# Reading a minibinder's interface with a treble-clef zinc finger

The target is the FBP C-terminal treble-clef zinc finger from Humidesulfovibrio mexicanus, and the sequence used here may be a single domain of the protein.

Target sequence: MESMTAATILAAFTRRQRRYVVLPDLGGVDWERLDYLGWAHASGHMAYVVYNHERPAVGLVLRRTKLTGAQRPKLCSWCLTTHQGCGVNLFTAQIGDNAARVHGDYVCNDLRCSAYVRGLLRTGVGQMRETITVGERVARLRTNVERFIRSVYGEGAQV

The binder is a 79-residue minibinder that starts from this sequence: NIGKSKEELFNIIFDAIEEFLDKEELDEKTAEEVVEEFVKKHGLNKKVKEMLEYFMKLVLDSDENLLELIEKALDKFLN

Structure prediction before any mutation:
């Protein structure tokens, strides 16, 4: 993705959302290998995503619910990486101005989908066998993130 | 002894503040009404209600980051 500054990251969020945003350390970000910038708040309850491809960046404020269950493998809805049980969590975003309306997906808990699809990180469990290229996996990841953004912000969100 | 985990209380406060921020007027009276309705709707105990009242006071008195205000309320009520 195109590199971003603290100012351009904050501009991706609404004024209301910025009341929940805490910026990450940007010093070590490998922008060329990211499809989205994702980070978690230190509390563990909140996470953030910024998506930036050809247009004004789009920000998501997410609530993260830890899955406390059996250690069976879980599948990320965005990158399709298989994790052990705690490696995938439910992330939800509020739809519009109604606090009762949320959209959610099961996503890599560490928000490092871009690294998993490129083989830069491994989960230690068996993965789905795929015949598609890394480039096609990246494109699928971006499509799934864009679909999530459209579900949250509607058809008017340009990605 | 509030009877709920930190994670549960965080989510309770988050949901309550989002309902308040959806209101047309963001004043003390509206905050009190939102807390009363929210506590009744979710069957929350008196200790949780006290935490929400304290939190809403912080929100009305400050422009601080809401996550910082949530942590202040949690710290006060979880010791």

The site on the target combines a helical stretch (R16, R18, R19, Y20), strand residues (M46, Y48, R63, R64, T65, Q94) and loops (V21, V22, H41, S43, H45, K66, D97, A99). The binder meets it with helix 1, helix 4 and the loop leading into helix 4.

All structures and binding outcomes here are computed predictions, with no measurements behind them. Each design is made from the best one so far, the incumbent, and compared with it.

## F10N

Is predicted binding to the target diminished in the F10N variant? Yes, it is diminished.

The binder's F10, in helix 1, rests against the target's H45 and M46. With asparagine there, the complex cannot be modelled with confidence. A phenyl ring suits a histidine ring and a methionine side chain, and a small polar amide probably cannot cover the same surface. The starting design remains the incumbent.

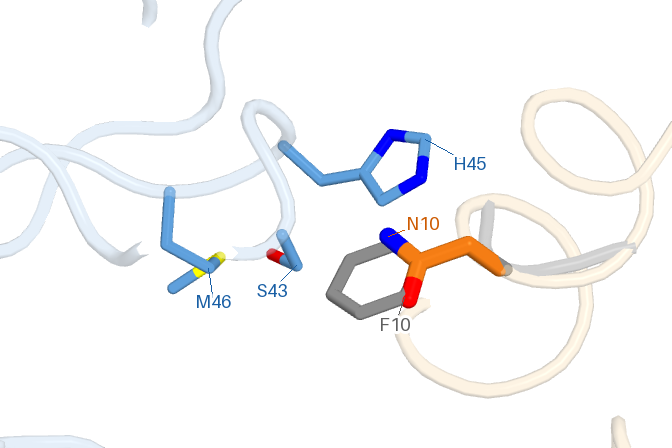
F10N is laid onto the earlier design's pose, with the old side chain in gray, the new one in orange and the target's S43, H45 and M46 in blue. These views use one predicted model apiece and draw its polar contacts as dashes; the text counts only contacts that most of the models share.

## F14Y

Up, down, or flat: predicted binding after F14Y? Flat.

One turn along helix 1, the binder's F14 lies against the target's Y20, M46 and R63. Tyrosine keeps the ring and touches the same residues, so its added hydroxyl appears to be tolerated without earning anything. The mutation is not kept.

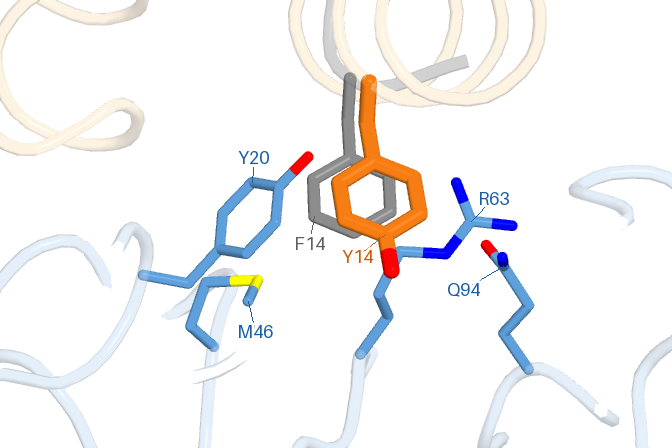
F14Y is shown with the target's Y20, M46, R63 and Q94.

## E18P/E19D/D22E

Is E18P/E19D/D22E positive, negative, or null for predicted affinity? Negative, most likely.

In helix 1 of the incumbent, E18 makes a salt bridge and a backbone hydrogen bond with the target's R16, and both packs against and hydrogen-bonds to the target's Y20. The binder's D22 also pairs with R16 and hydrogen-bonds to the target's backbone at A99, while E19 has no lasting contact.

The variant has no reliable placement on the target. Proline removes a charge partner for R16 and tends to disrupt helices, making it a natural suspect, but these mutations are not tested separately. None is kept.

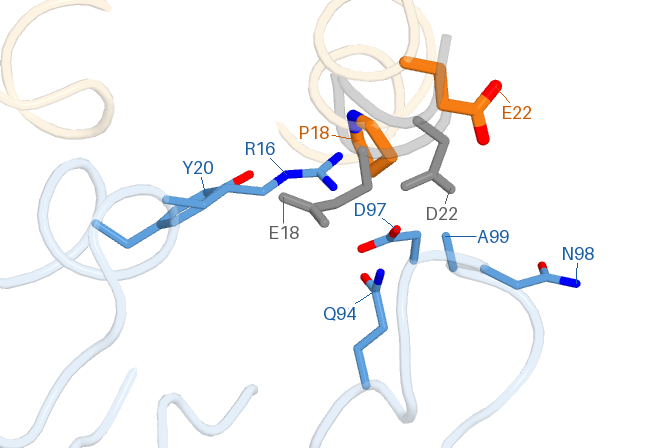
E18P and D22E are shown with the target's R16, Y20, Q94, D97, N98 and A99.

## E7H/F14S/L66Y

Would the E7H/F14S/L66Y variant be expected to bind better or worse than the incumbent? Worse.

The binder's E7, early in helix 1, leans on the target's H45. Its L66, in helix 4, packs against the target's R19 and Y20 and forms a backbone-to-backbone hydrogen bond with R19. The variant alters both and also strips the ring from position 14, and its position on the target becomes uncertain. Lost packing from serine or crowding from tyrosine could be responsible, though no mutation can be singled out. The incumbent stands.

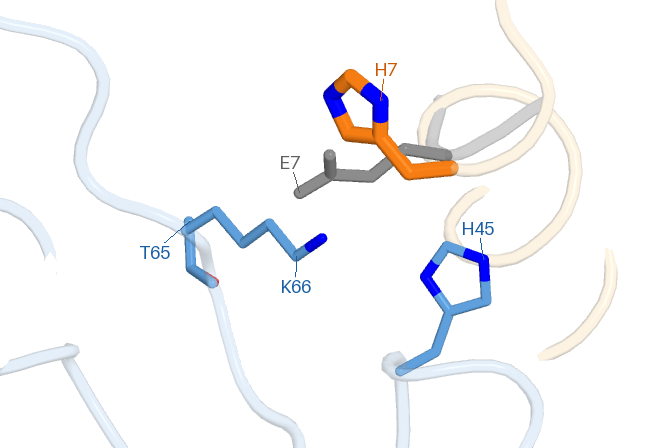
E7H is laid onto the earlier design's pose beside the target's H45, T65 and K66.

## F10T/F14Q/I17W

What does F10T/F14Q/I17W do to the predicted strength of the complex? It weakens it.

Both phenylalanines that cover the target's M46 become polar residues, while the binder's I17, which only grazes the target's Y20, becomes a bulky tryptophan. No trustworthy complex emerges. A new ring farther along helix 1 apparently does not replace those removed, and it may be a burden itself. The mutations are dropped.

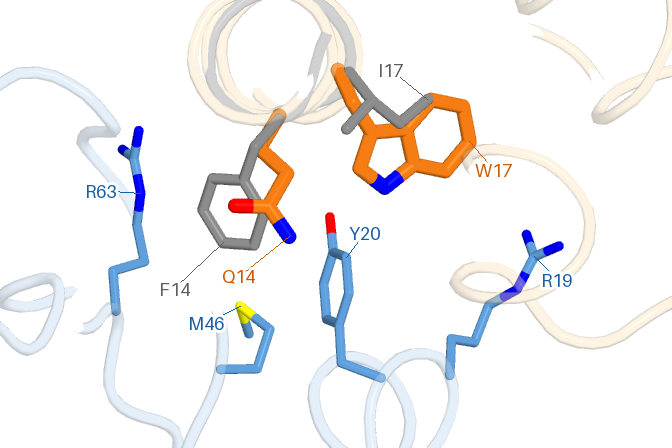
F14Q and I17W are laid onto the earlier design's pose near the target's R19, Y20, M46 and R63.

## E7Q/D22G/E71Q

Would E7Q/D22G/E71Q be preferred over the incumbent for engaging the target? No, the incumbent is predicted to bind better.

Three of the binder's acids go at once: E7 beside the target's H45, D22 paired with the target's R16, and E71 in helix 4, which brushes the target's S43. The resulting binding arrangement is uncertain. Glycine cannot make D22's salt bridge and favors helices poorly, and losing negative charge may matter at an arginine-rich site. These effects cannot be separated here.

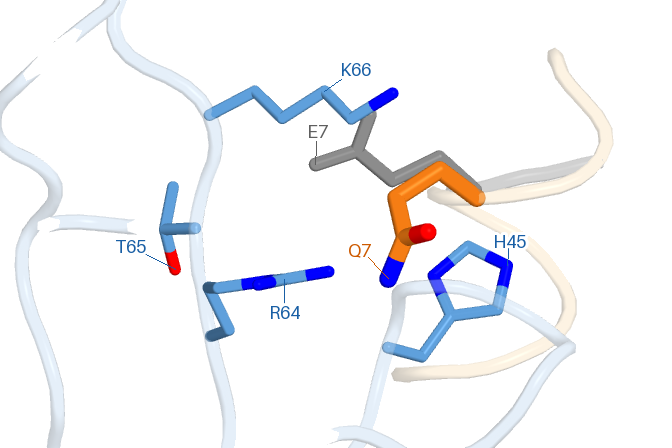
E7Q is laid onto the earlier design's pose next to the target's H45, R64, T65 and K66.

## F10P

Does F10P diminish predicted binding? Yes, it does.

As with asparagine, the ring that lies on the target's H45 and M46 is gone, and the model cannot place the binder confidently. Proline may also distort helix 1. What the unfavorable replacements at position 10 share is the loss of a large hydrophobic side chain, which suggests that this packing matters. F10 stays.

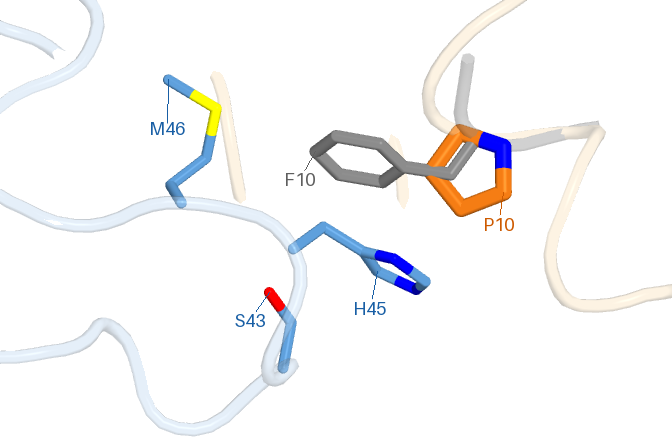
F10P is laid onto the earlier design's pose with the target's S43, H45 and M46.

## I17H

Does predicted binding go up, go down, or stay flat after I17H? It goes down.

The binder's I17 has only a glancing contact with the target's Y20, yet histidine leaves no dependable model of the complex. So small a contact does not explain the result. Isoleucine might support the binder's own fold, or a ring might fit poorly here; either would also be consistent with the design containing I17W. I17 is retained.

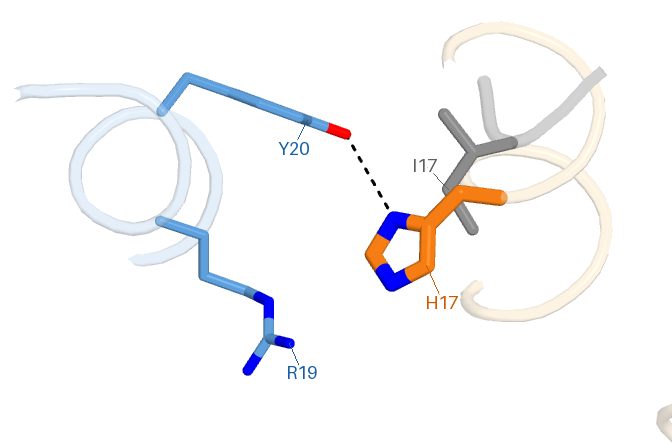
I17H is shown beside the target's R19 and Y20.

## F14Y/D63E/L67V

Should F14Y/D63E/L67V be rated positive, negative, or null for predicted affinity? Positive, most likely, and by a large margin.

The binder's Y14 still packs against the target's Y20, M46 and R63. In helix 4, the smaller V67 touches the target's Y20, H41 and M46, just as leucine did. In the binder's loop, D63 skimmed the target's R19, whereas E63 has no persistent contact.

Other contacts shift. The binder's E7 now reaches the target's T65, and its E18 gains packing and a hydrogen bond with the target's Q94, while its E64 loses a backbone hydrogen bond to R19. The binder may be settling into a better fit. F14Y alone made no clear difference, which points toward the other mutations or the combination, without isolating a cause. All three are carried forward in the new incumbent.

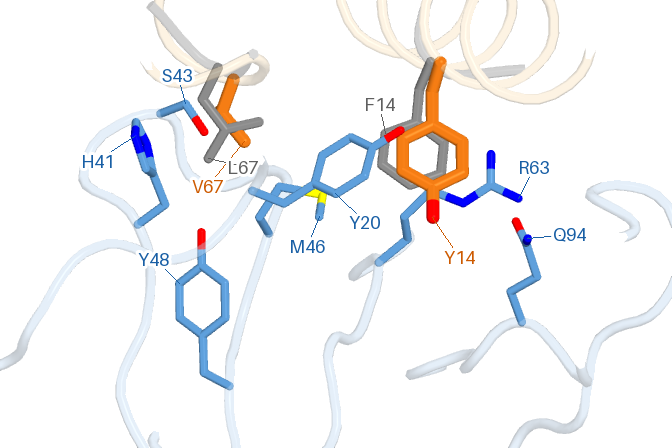
L67V and F14Y are shown with the target's Y20, H41, S43, M46, Y48, R63 and Q94.

## E71M

Is the E71M variant predicted to bind better or worse than the incumbent? Better.

In the incumbent, the binder's E71 packs against the target's S43. Methionine keeps that contact and extends to the target's H45. Its flexible, nonpolar side chain plausibly lies against the histidine ring more comfortably than a carboxylate that prefers water. Elsewhere, the binder's E7 leaves H45 and its D15 gains contact with the target's A99. This design becomes the incumbent.

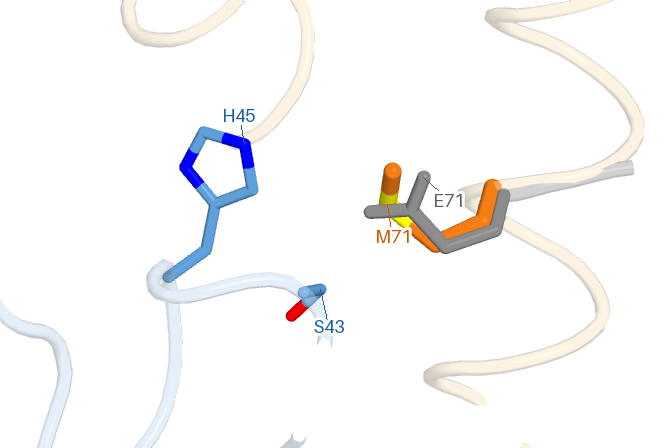
E71M is shown with the target's S43 and H45.

## M71Q

How does M71Q affect the modelled strength of the complex? It weakens it.

Glutamine at this helix 4 position still touches the target's S43 but loses H45. The binder's E7 gains a hydrogen bond to the target's backbone at K66, evidently not enough to compensate. Since glutamine is uncharged and close to methionine in length, methionine's advantage over glutamate seems to come from nonpolar packing more than from removing a charge. M71 stays.

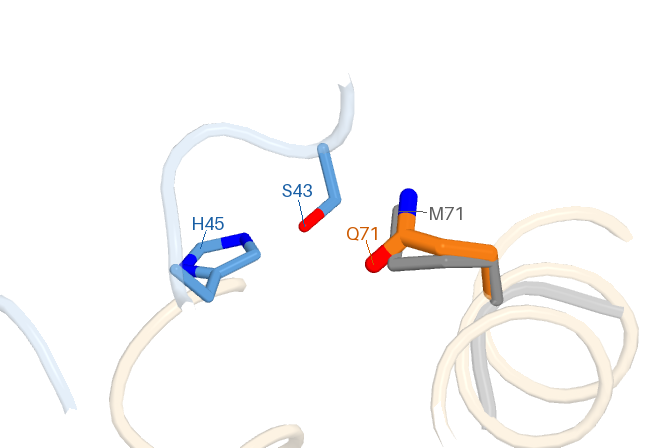
M71Q is shown next to the target's S43 and H45.

## L66Q

Would the L66Q variant be favored over the incumbent? No, the incumbent is predicted to bind far better.

The binder's Q66 keeps leucine's backbone hydrogen bond to the target's R19 and still packs against R19 and Y20. Nearby, the binder's L21 moves from the target's R16 to R19, and its N65 gains a hydrogen bond to the R19 backbone.

The contacts alone do not account for so large a drop. A likely explanation is that the tyrosine ring and the arginine's hydrocarbon stem favor a nonpolar partner, and an amide pays to leave water there. L66 is retained.

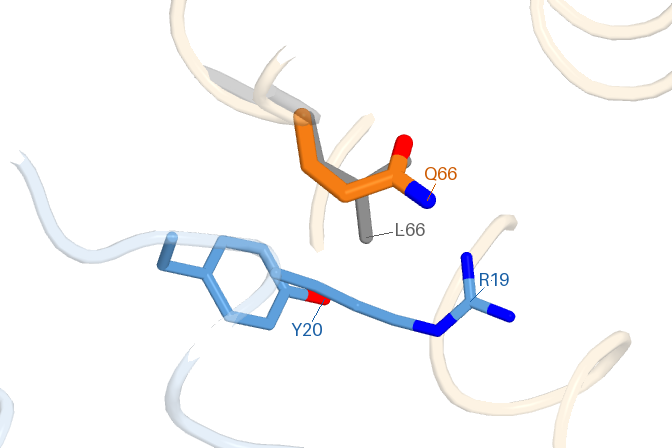
L66Q is shown with the target's R19 and Y20.

## E7S

Is binding expected to be diminished in the E7S variant? Yes, diminished.

The incumbent's E7 packs against the target's T65. Serine loses that contact and only brushes the target's H45, and the hydrogen bond that the incumbent's Y14 makes to the target's Q94 also disappears. Glutamate's reach probably helps seat this end of helix 1, although serine also changes charge and helix preference. E7 stays.

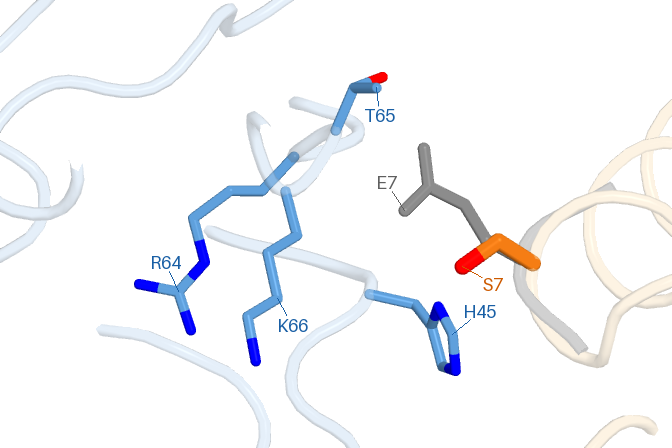
E7S is shown with the target's H45, R64, T65 and K66.

## L66W

Up, down, or flat: computed binding after L66W? Down.

Tryptophan preserves the backbone hydrogen bond with the target's R19 and the packing on R19 and Y20, and the binder's N65 again picks up the R19 backbone. These contacts do not reveal the cost. Tryptophan fares less badly than glutamine, which suggests that nonpolar character helps but that leucine's compact shape also matters. The incumbent is unchanged.

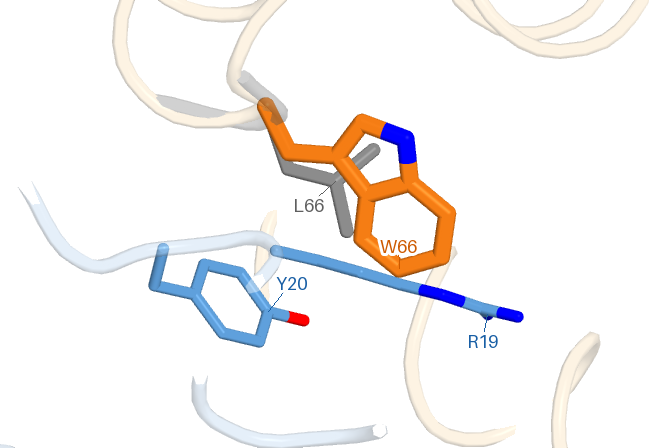
L66W is shown beside the target's R19 and Y20.

## Y14N

Is Y14N positive, negative, or null for computed affinity? Most likely negative, and strongly so.

The binder's Y14 packs against the target's Y20, M46 and R63 and hydrogen-bonds to Q94. Asparagine still touches R63 and forms a hydrogen bond to Y20, but gives up the packing on Y20 and M46 and the link to Q94. The binder's N11 also loses its hydrogen bond to R63, and its E18 loses contact with the target's A99, while its N65 gains a bond to the R19 backbone.

Phenylalanine and tyrosine performed alike earlier, so the ring is probably what matters most, and the new hydrogen bonds do not replace it. Y14 stays.

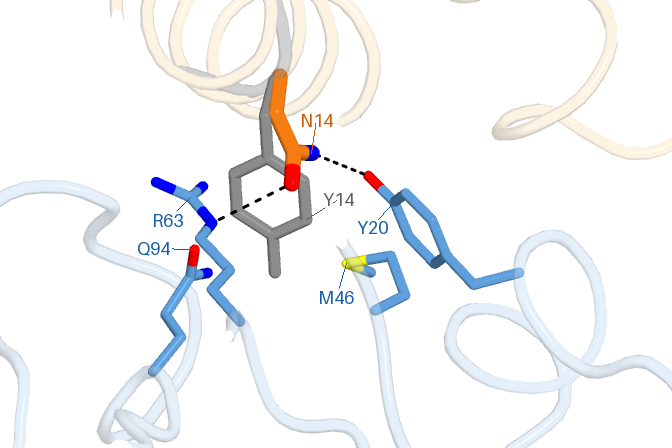
Y14N is shown with the target's Y20, M46, R63 and Q94.

## E7S/Y14F/L21F

Would E7S/Y14F/L21F be expected to bind better or worse than the incumbent? Worse.

The binder's S7 again loses the target's T65, only grazing H45 and K66. F14 keeps the ring's packing but cannot hydrogen-bond to the target's Q94. Later in helix 1, F21 rests on the target's R16 as leucine did, and the binder's E64 regains its backbone hydrogen bond to R19. E7S was unfavorable alone and could explain the decline, so this design says little about either phenylalanine. None of the mutations is kept.

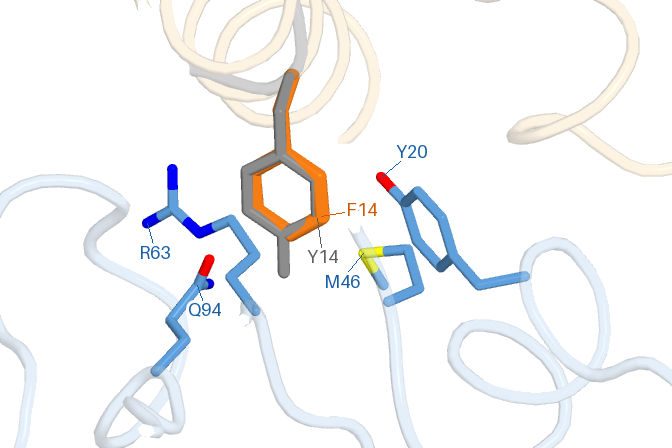
Y14F is shown beside the target's Y20, M46, R63 and Q94.

## The best design

The best design overall carries F14Y/D63E/L67V/E71M. Its interface is modelled with confidence, and it is predicted to bind far better than the starting design.

Final sequence: NIGKSKEELFNIIYDAIEEFLDKEELDEKTAEEVVEEFVKKHGLNKKVKEMLEYFMKLVLDSEENLVELIMKALDKFLN

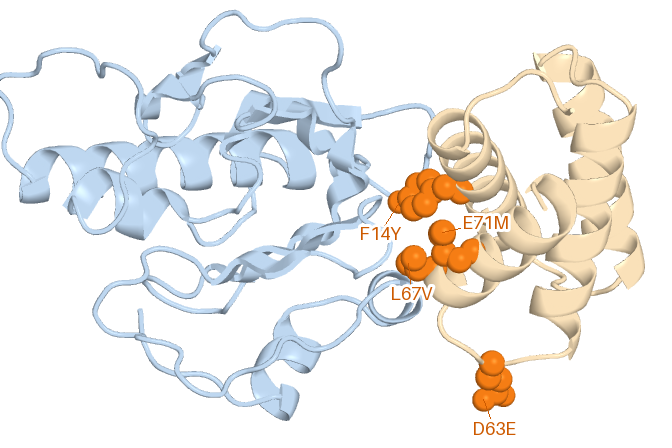
The whole final complex is shown with the target in pale blue, the binder in pale orange and the side chains that differ from the start as orange spheres.

## What this target wants from a binder

The predictions favor a nonpolar core over the target's Y20, M46 and H45. On the binder, that means phenylalanine at 10, an aromatic ring at 14, leucine at 66 against the target's R19 and Y20, and methionine at 71 reaching S43 and H45. Isoleucine is preferred to histidine at 17 despite its slight contact. V67 and E63 belong to the best combination, though their separate contributions are unknown.

Around this core, the favored design sets acids against the target's arginines, with the binder's E18 and D22 at R16 and its D15 at R63, although D22 also sits near the like-charged D97 of the target. Hydrogen bonds join the binder's N11 to R63, its Y14 and E18 to Q94, and its E68 to H41. These polar residues are mostly untested individually, but glutamate at 7, which reaches the target's T65, is favored over serine.

The predictions argue against polar replacements at binder positions 10, 14, 66 and 71, tryptophan at 66, and proline in the contacting stretch of helix 1. They favor keeping well-fitted nonpolar packing, even when a replacement brings an extra hydrogen bond.